Interviewer: The target is a RusA family crossover junction endodeoxyribonuclease: MTIQLTIDGDPVPAARPRVTRWGTYTPPKYKKYKDYVSLSYKNKFHDNRYFEKGRPIKISIEFFRPIQKSVSKKEYARRLKNTVRPIMKPDIDNYIKAILDGLNGLAWCDDSQIVSIESSKYYSNFPRVEIEISDLKTKADD

The starting nanobody, numbered sequentially along its chain, is: DVQLQASGGGSVQAGGSLRLSCVASQNLSDFDNIGWYRQVPGSQRERVALIYRGRLEYAGSVEGRFTISRDNAKNSIYLQMNNLKPEDSAVYYCRASNVFTYWGQGTQVTVSS

The two are predicted to dock like this:
Amino acid sequence: MTIQLTIDGDPVPAARPRVTRWGTYTPPKYKKYKDYVSLSYKNKFHDNRYFEKGRPIKISIEFFRPIQKSVSKKEYARRLKNTVRPIMKPDIDNYIKAILDGLNGLAWCDDSQIVSIESSKYYSNFPRVEIEISDLKTKADD
Amino acid sequence: DVQLQASGGGSVQAGGSLRLSCVASQNLSDFDNIGWYRQVPGSQRERVALIYRGRLEYAGSVEGRFTISRDNAKNSIYLQMNNLKPEDSAVYYCRASNVFTYWGQGTQVTVSS
Repeated sequence: MTIQLTIDGDPVPAARPRVTRWGTYTPPKYKKYKDYVSLSYKNKFHDNRYFEKGRPIKISIEFFRPIQKSVSKKEYARRLKNTVRPIMKPDIDNYIKAILDGLNGLAWCDDSQIVSIESSKYYSNFPRVEIEISDLKTKADD
Repeated sequence: DVQLQASGGGSVQAGGSLRLSCVASQNLSDFDNIGWYRQVPGSQRERVALIYRGRLEYAGSVEGRFTISRDNAKNSIYLQMNNLKPEDSAVYYCRASNVFTYWGQGTQVTVSS
């Protein structure tokens, strides 16, 4: 079984929690994005958890970041055609963390169920995150 | 359960054209993410064309040469491939998503010099 979710808008990397004298908190931009990921899941799938406890899962995540307007027209065209890939911050692992944090407990019970991750980052004029989630077939499924 | 049946592959000389077709067993209008992918043995499957909520995207290697389209009345997804090159040789797969993702069985495209 494979499900698909698209998160429209600019990808946002996870940010480390900040420790203050009042406690630990999540930076506002990241918190808003995480909540938006969760809402996007609920809007498409409602309360359905497609991957119950004990199911090993694979996740495939493709990130499409916006093209910086400050680059030359030649470089902008190369990025738009995907002849070059983004090789700058944010790091892809921070992008992945944001998606996993937003889906944990919704699409699956716990992140420990994830046994395989595939991910890439690209440029696009249509910034978004494309997510596929599959359970891995076992002998018990036969 | 949705079935996707891909067809239209074949052998063609470089510079030629082919039109791939993919027929869905259910209403194609229920899908908001429709694409064509290709795979060469030993490599990862790559996306060459996408329709997402009316937006069209193409891989840079095929832009200007390939056109994806859909015909909801015929439950069909198409890939028009023009000015074919030997590096376009691959197995081509259609894909459609709504809640779930479905793949076609693939159709071979072979472009000779």

Designer: Every effect on binding described here comes from structures predicted by computer, not from laboratory tests.

Interviewer: What does N33Y/V99Q do?

Designer: The pair is computed to be favorable and becomes the baseline. In CDR1, N33 only grazes the target's Q4 and T6, whereas Y33 rests against E130 and hydrogen-bonds to it. In CDR3, V99 lies against target F45 and Y50. Q99 trades Y50 for K44, hydrogen-bonds to the K44 backbone and pairs backbones with target Q4. Neither change can be credited alone.

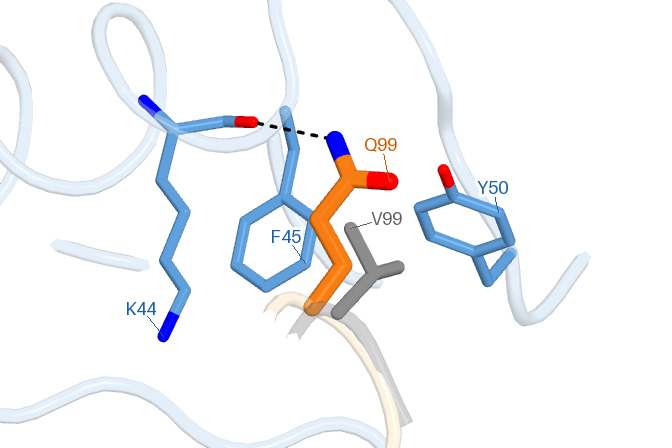
V99Q beside target K44, F45 and Y50, with the old side chain gray, the new one orange and target residues blue. Only one of the repeated predictions is pictured each time, with dashes for its possible hydrogen bonds; the text goes by what most predictions agree on, which may be fewer bonds.

Interviewer: And N98R, also in CDR3?

Designer: It is computed to be neutral, so the baseline stays. Both residues make a backbone hydrogen bond with target K44, and arginine's side chain adds no contact.

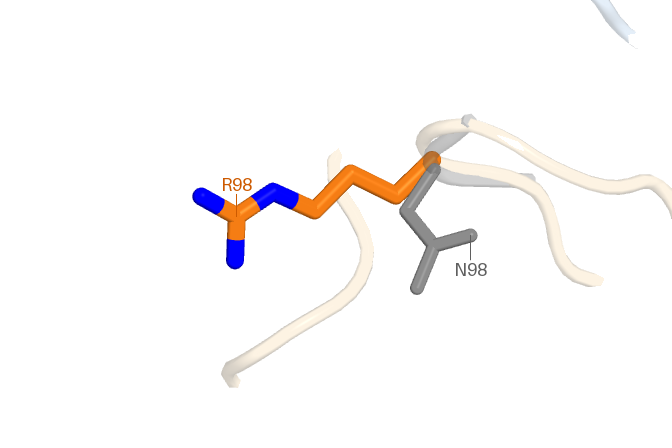
N98R, with no target residue close enough to draw.

Interviewer: How does Q99D fare?

Designer: It is computed to be unfavorable. Aspartate keeps the backbone pairing with target Q4 and the contact with F45, but loses both interactions with K44. It is shorter and lacks glutamine's amide donor, which probably explains the missing hydrogen bond.

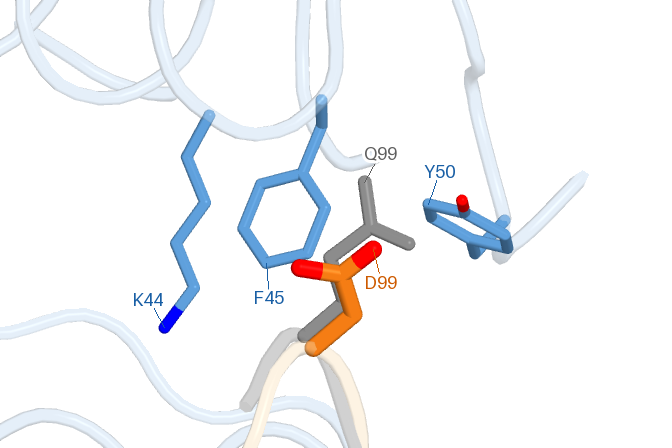
Q99D with target K44, F45 and Y50.

Interviewer: What about its neighbor, with F100G?

Designer: That is computed to be strongly unfavorable. F100 nestles against the target's M1, I3 and Y50, while glycine holds no lasting contact. The ring appears to anchor CDR3 on this hydrophobic patch.

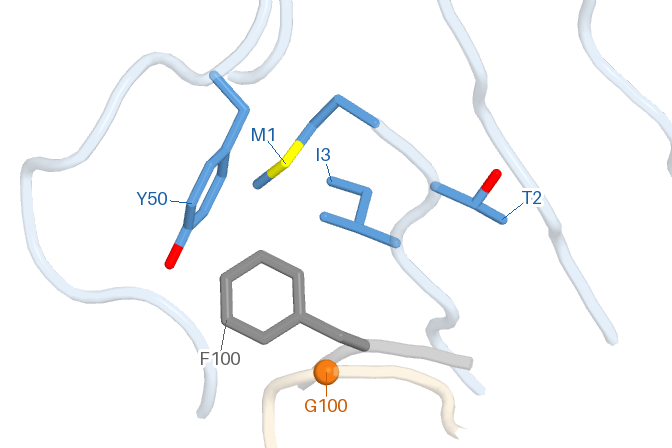
F100G with target M1, T2, I3 and Y50.

Interviewer: And F100Y?

Designer: This design is computed to be unfavorable, though less severely. Tyrosine meets the same three residues, but binder T101 loses its backbone bond and packing with target T2, and Q99 stops leaning on K44. The extra hydroxyl may nudge the loop out of place.

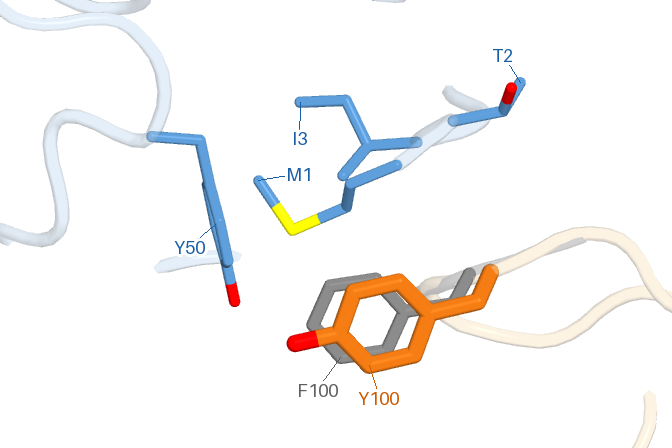
F100Y with target M1, T2, I3 and Y50.

Interviewer: What happens with T101V?

Designer: It is computed to be favorable and joins the baseline. Valine preserves this CDR3 position's backbone pairing and packing with target T2. Threonine's hydrogen bond to E132 disappears, as does binder S97's contact with Q4, so the contacts don't explain the gain. Valine's preference for extended backbones might contribute.

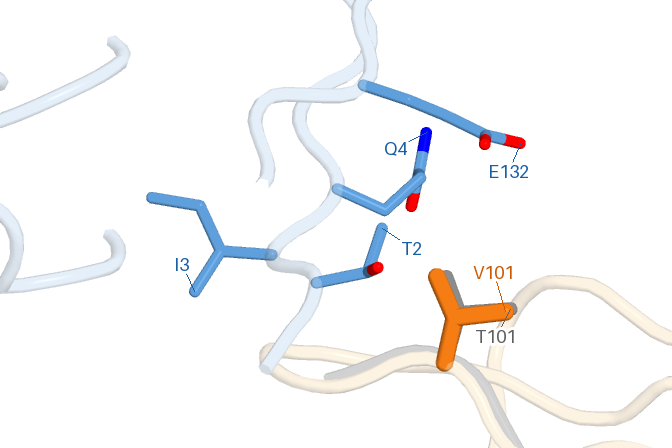
T101V with target T2, I3, Q4 and E132.

Interviewer: What does Y52K do in CDR2?

Designer: The change is computed to be strongly unfavorable. Y52 lies against target T6 and R128 and hydrogen-bonds to D8. With lysine, the nanobody has no reliably predicted placement, so no new contacts can be described.

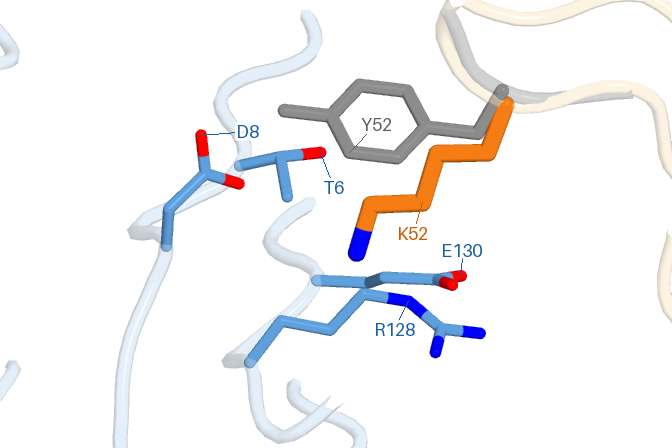
Y52K laid onto the earlier design's pose, with target T6, D8, R128 and E130.

Interviewer: And L56I, further along CDR2?

Designer: It is computed to be neutral and is not kept. Neither side chain stays in contact with the target.

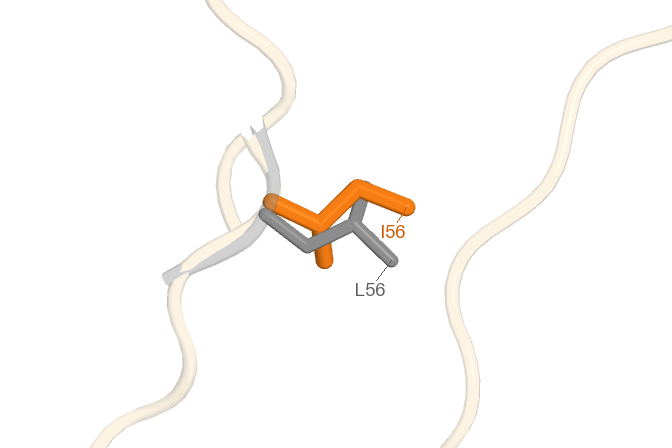
L56I, with no target residue near enough to show.

Interviewer: How about Y52N?

Designer: This is computed to be strongly unfavorable. Asparagine loses target T6 and D8 and only brushes R128. The nanobody shifts, and its Y33 lets go of E130. A small polar group apparently cannot replace the ring's breadth and reach.

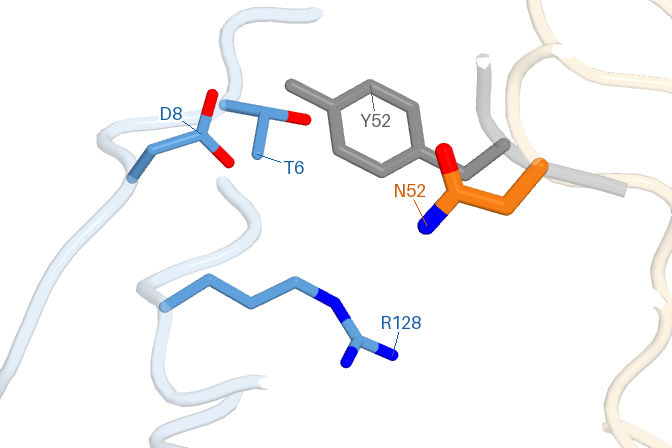
Y52N with target T6, D8 and R128.

Interviewer: What comes of Y33T?

Designer: The result is computed to be unfavorable. Threonine, presumably too short, loses tyrosine's packing and hydrogen bond with target E130. Contacts appear elsewhere, from binder Q44 to target E118, S97 to Q4 and V101 to E132, without compensating. This single change shows that Y33 contributes in its own right.

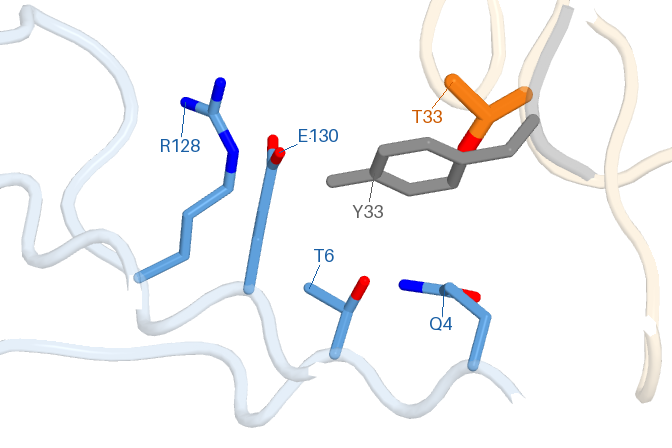
Y33T with target Q4, T6, R128 and E130.

Interviewer: And Y52H/L56Y?

Designer: Together they are computed to be unfavorable. Histidine keeps target T6 but loses D8 and R128, while Y56, like leucine, finds no stable partner. Target E130 also loses its contacts with binder Y33 and its salt bridge to framework R47. The contacts suggest position 52 is responsible, but the pair leaves that uncertain.

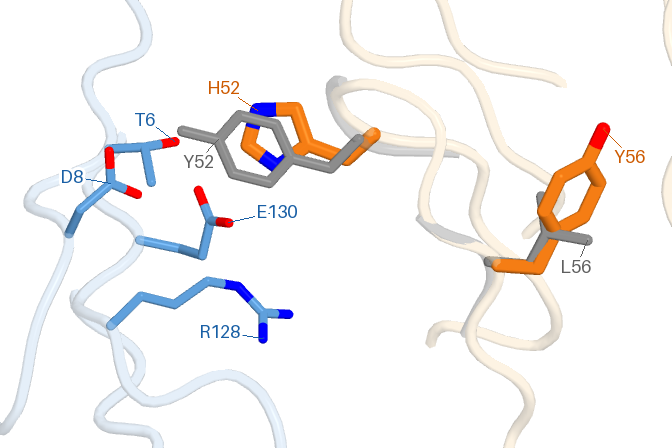
Y52H/L56Y with target T6, D8, R128 and E130.

Interviewer: What does N98Y give?

Designer: A design that is computed to be favorable, and the new baseline. Y98 retains the backbone hydrogen bond with target K44 and also packs against it, while binder Q99 gives up that packing. A flat ring may suit lysine's hydrocarbon stretch, offering a contact that neither asparagine nor arginine makes.

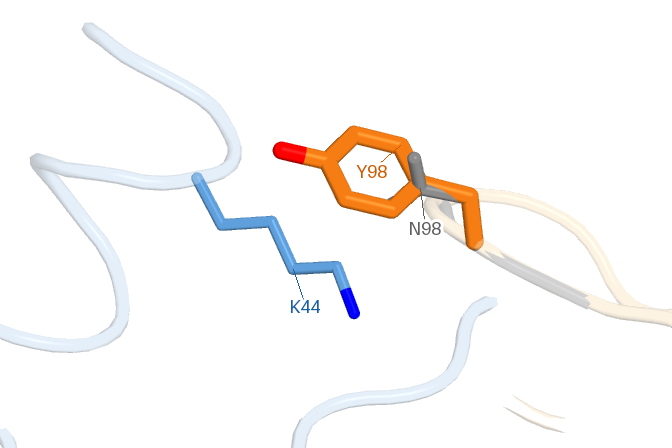
N98Y with target K44.

Interviewer: And R55M in CDR2?

Designer: It is computed to be favorable and is carried forward. Both side chains lie against target F126, so the contacts alone don't account for it. Uncharged methionine plausibly suits the aromatic surface better and removes a positive charge near target R128.

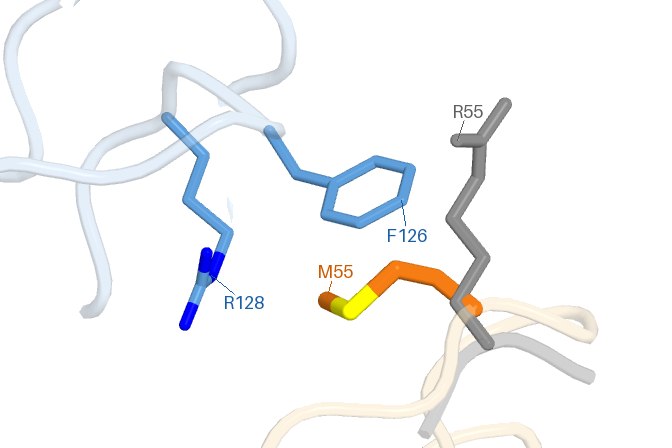
R55M with target F126 and R128.

Interviewer: How does Y52T compare?

Designer: It is computed to be strongly unfavorable. In this baseline Y52 rests on target T6 and D8 and hydrogen-bonds to D8. Threonine also has a hydroxyl but sustains none of this, probably for lack of reach. A new salt bridge from binder R47 to target E62 doesn't make up the loss.

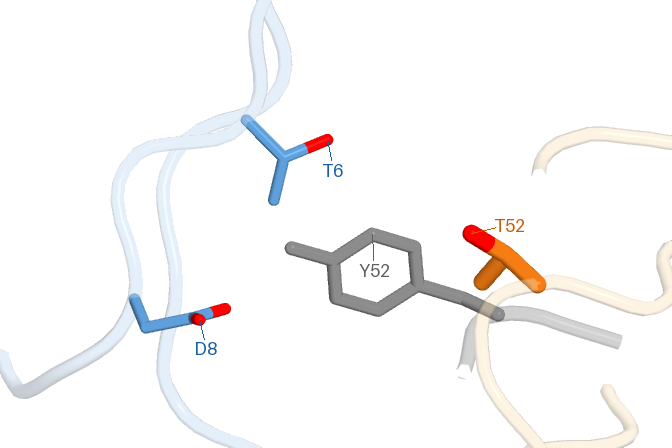
Y52T with target T6 and D8.

Interviewer: What about R53K next door?

Designer: That is computed to be neutral, and arginine stays. Either residue forms a salt bridge with target D8, suggesting that either long, positive side chain serves.

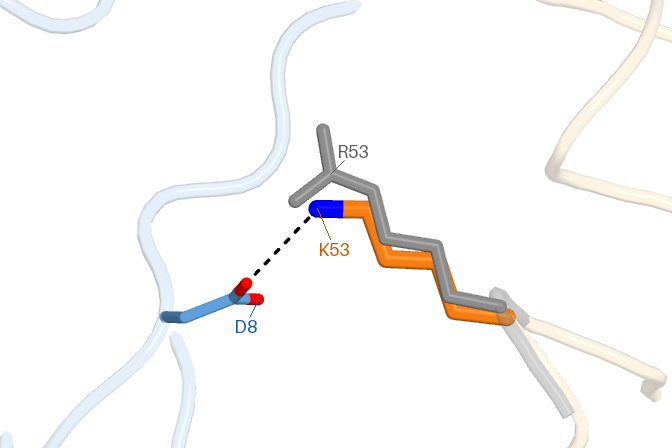
R53K with target D8.

Interviewer: And Y33P/Q99N?

Designer: The combination is computed to be unfavorable. Proline keeps tyrosine's contact with target Q4 but loses E130. Asparagine keeps F45 but drops the hydrogen bonds to the Q4 and K44 backbones. Binder Y98 also stops packing against K44, though Y52 gains R128. Both positions lose hydrogen bonds, and their shares of the cost can't be separated.

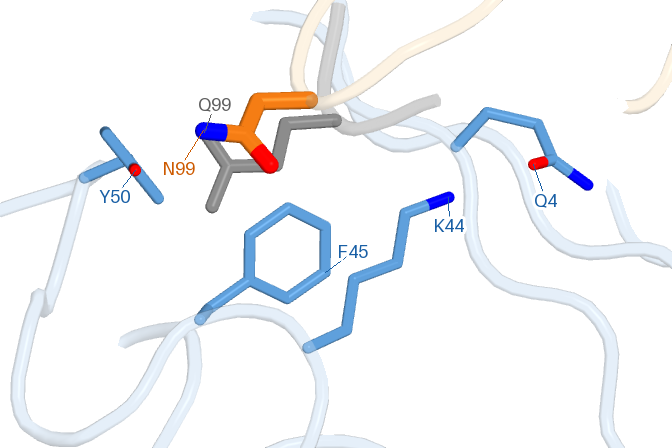
Q99N with target Q4, K44, F45 and Y50.

Interviewer: What does M55K/S97A do?

Designer: This pair is computed to be unfavorable. Lysine still lies against target F126, and A97 in CDR3 settles onto Q4, which serine only skims. Binder R95 gains a hydrogen bond to Q4, while Y52 loses its packing with D8. Restoring a positive charge at 55 may hurt, consistent with R55M, but alanine could also be responsible.

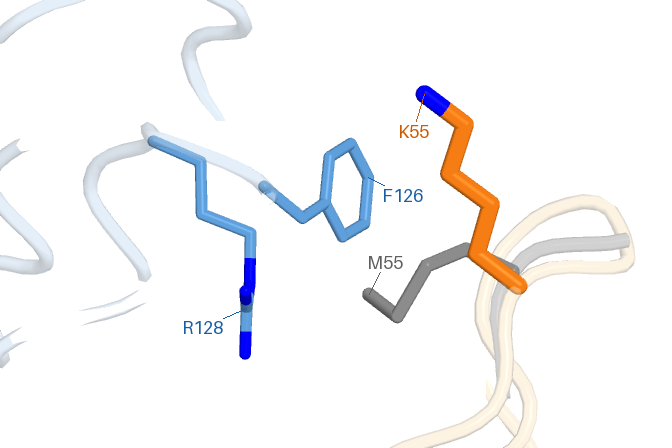
M55K with target F126 and R128.

Interviewer: And L56I on the present baseline?

Designer: Again it is computed to be neutral, and leucine stays. Leucine now grazes target F126 and isoleucine does not, a difference that seems to matter little.

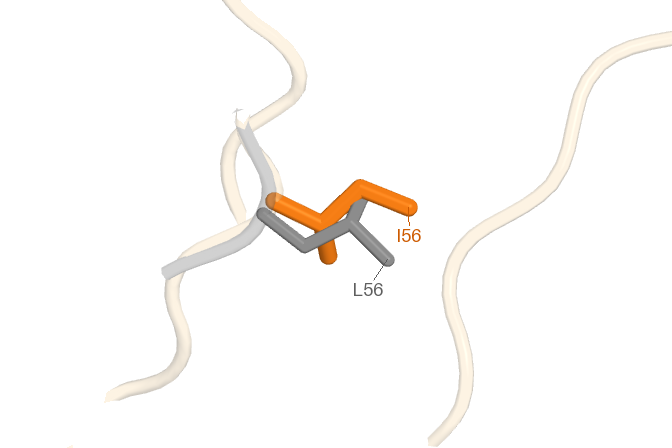
L56I, with no target residue within drawing range.

Interviewer: Which design comes out best overall?

Designer: The one carrying N33Y/R55M/N98Y/V99Q/T101V. It is computed to be far more favorable than the start, with a confidently predicted interface: DVQLQASGGGSVQAGGSLRLSCVASQNLSDFDYIGWYRQVPGSQRERVALIYRGMLEYAGSVEGRFTISRDNAKNSIYLQMNNLKPEDSAVYYCRASYQFVYWGQGTQVTVSS

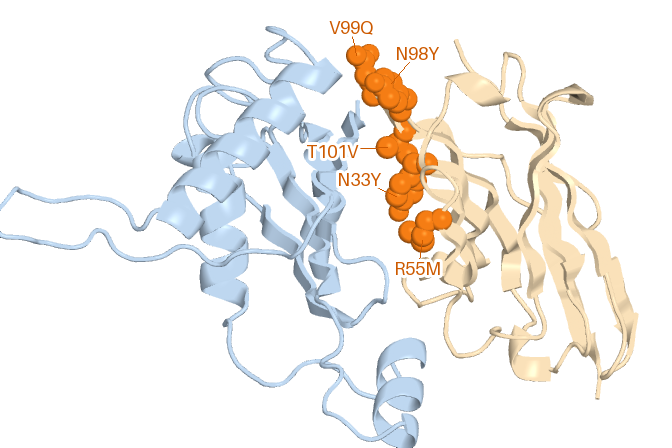
The whole final complex, target pale blue and binder pale orange, with side chains that differ from the start as orange spheres.

Interviewer: So what does this target want from a binder?

Designer: The predictions favor aromatic residues at the main anchors: F100 on the target's hydrophobic M1, I3 and Y50, Y52 lying across T6 and bonding to D8, and Y33 reaching E130. Position 52 looks especially demanding, since every design replacing its tyrosine is computed to be unfavorable.

In CDR3, they favor backbone pairing with the target's first strand, through Q99 to Q4 and V101 to T2. Glutamine at 99 also reaches the backbone of target K44, and tyrosine at 98 packs against that lysine. In CDR2, uncharged methionine at 55 is preferred beside target F126.

Salt bridges surround these contacts: binder R47 with target E130, R53 with D8, E57 with R128 and R95 with E132. Only R53 is varied, and lysine serves about equally well there. Position 56 contributes little.

The predictions argue against shrinking the aromatic anchors, adding a hydroxyl at 100, shortening the side chain at 99 and, more tentatively, placing a positive charge at 55.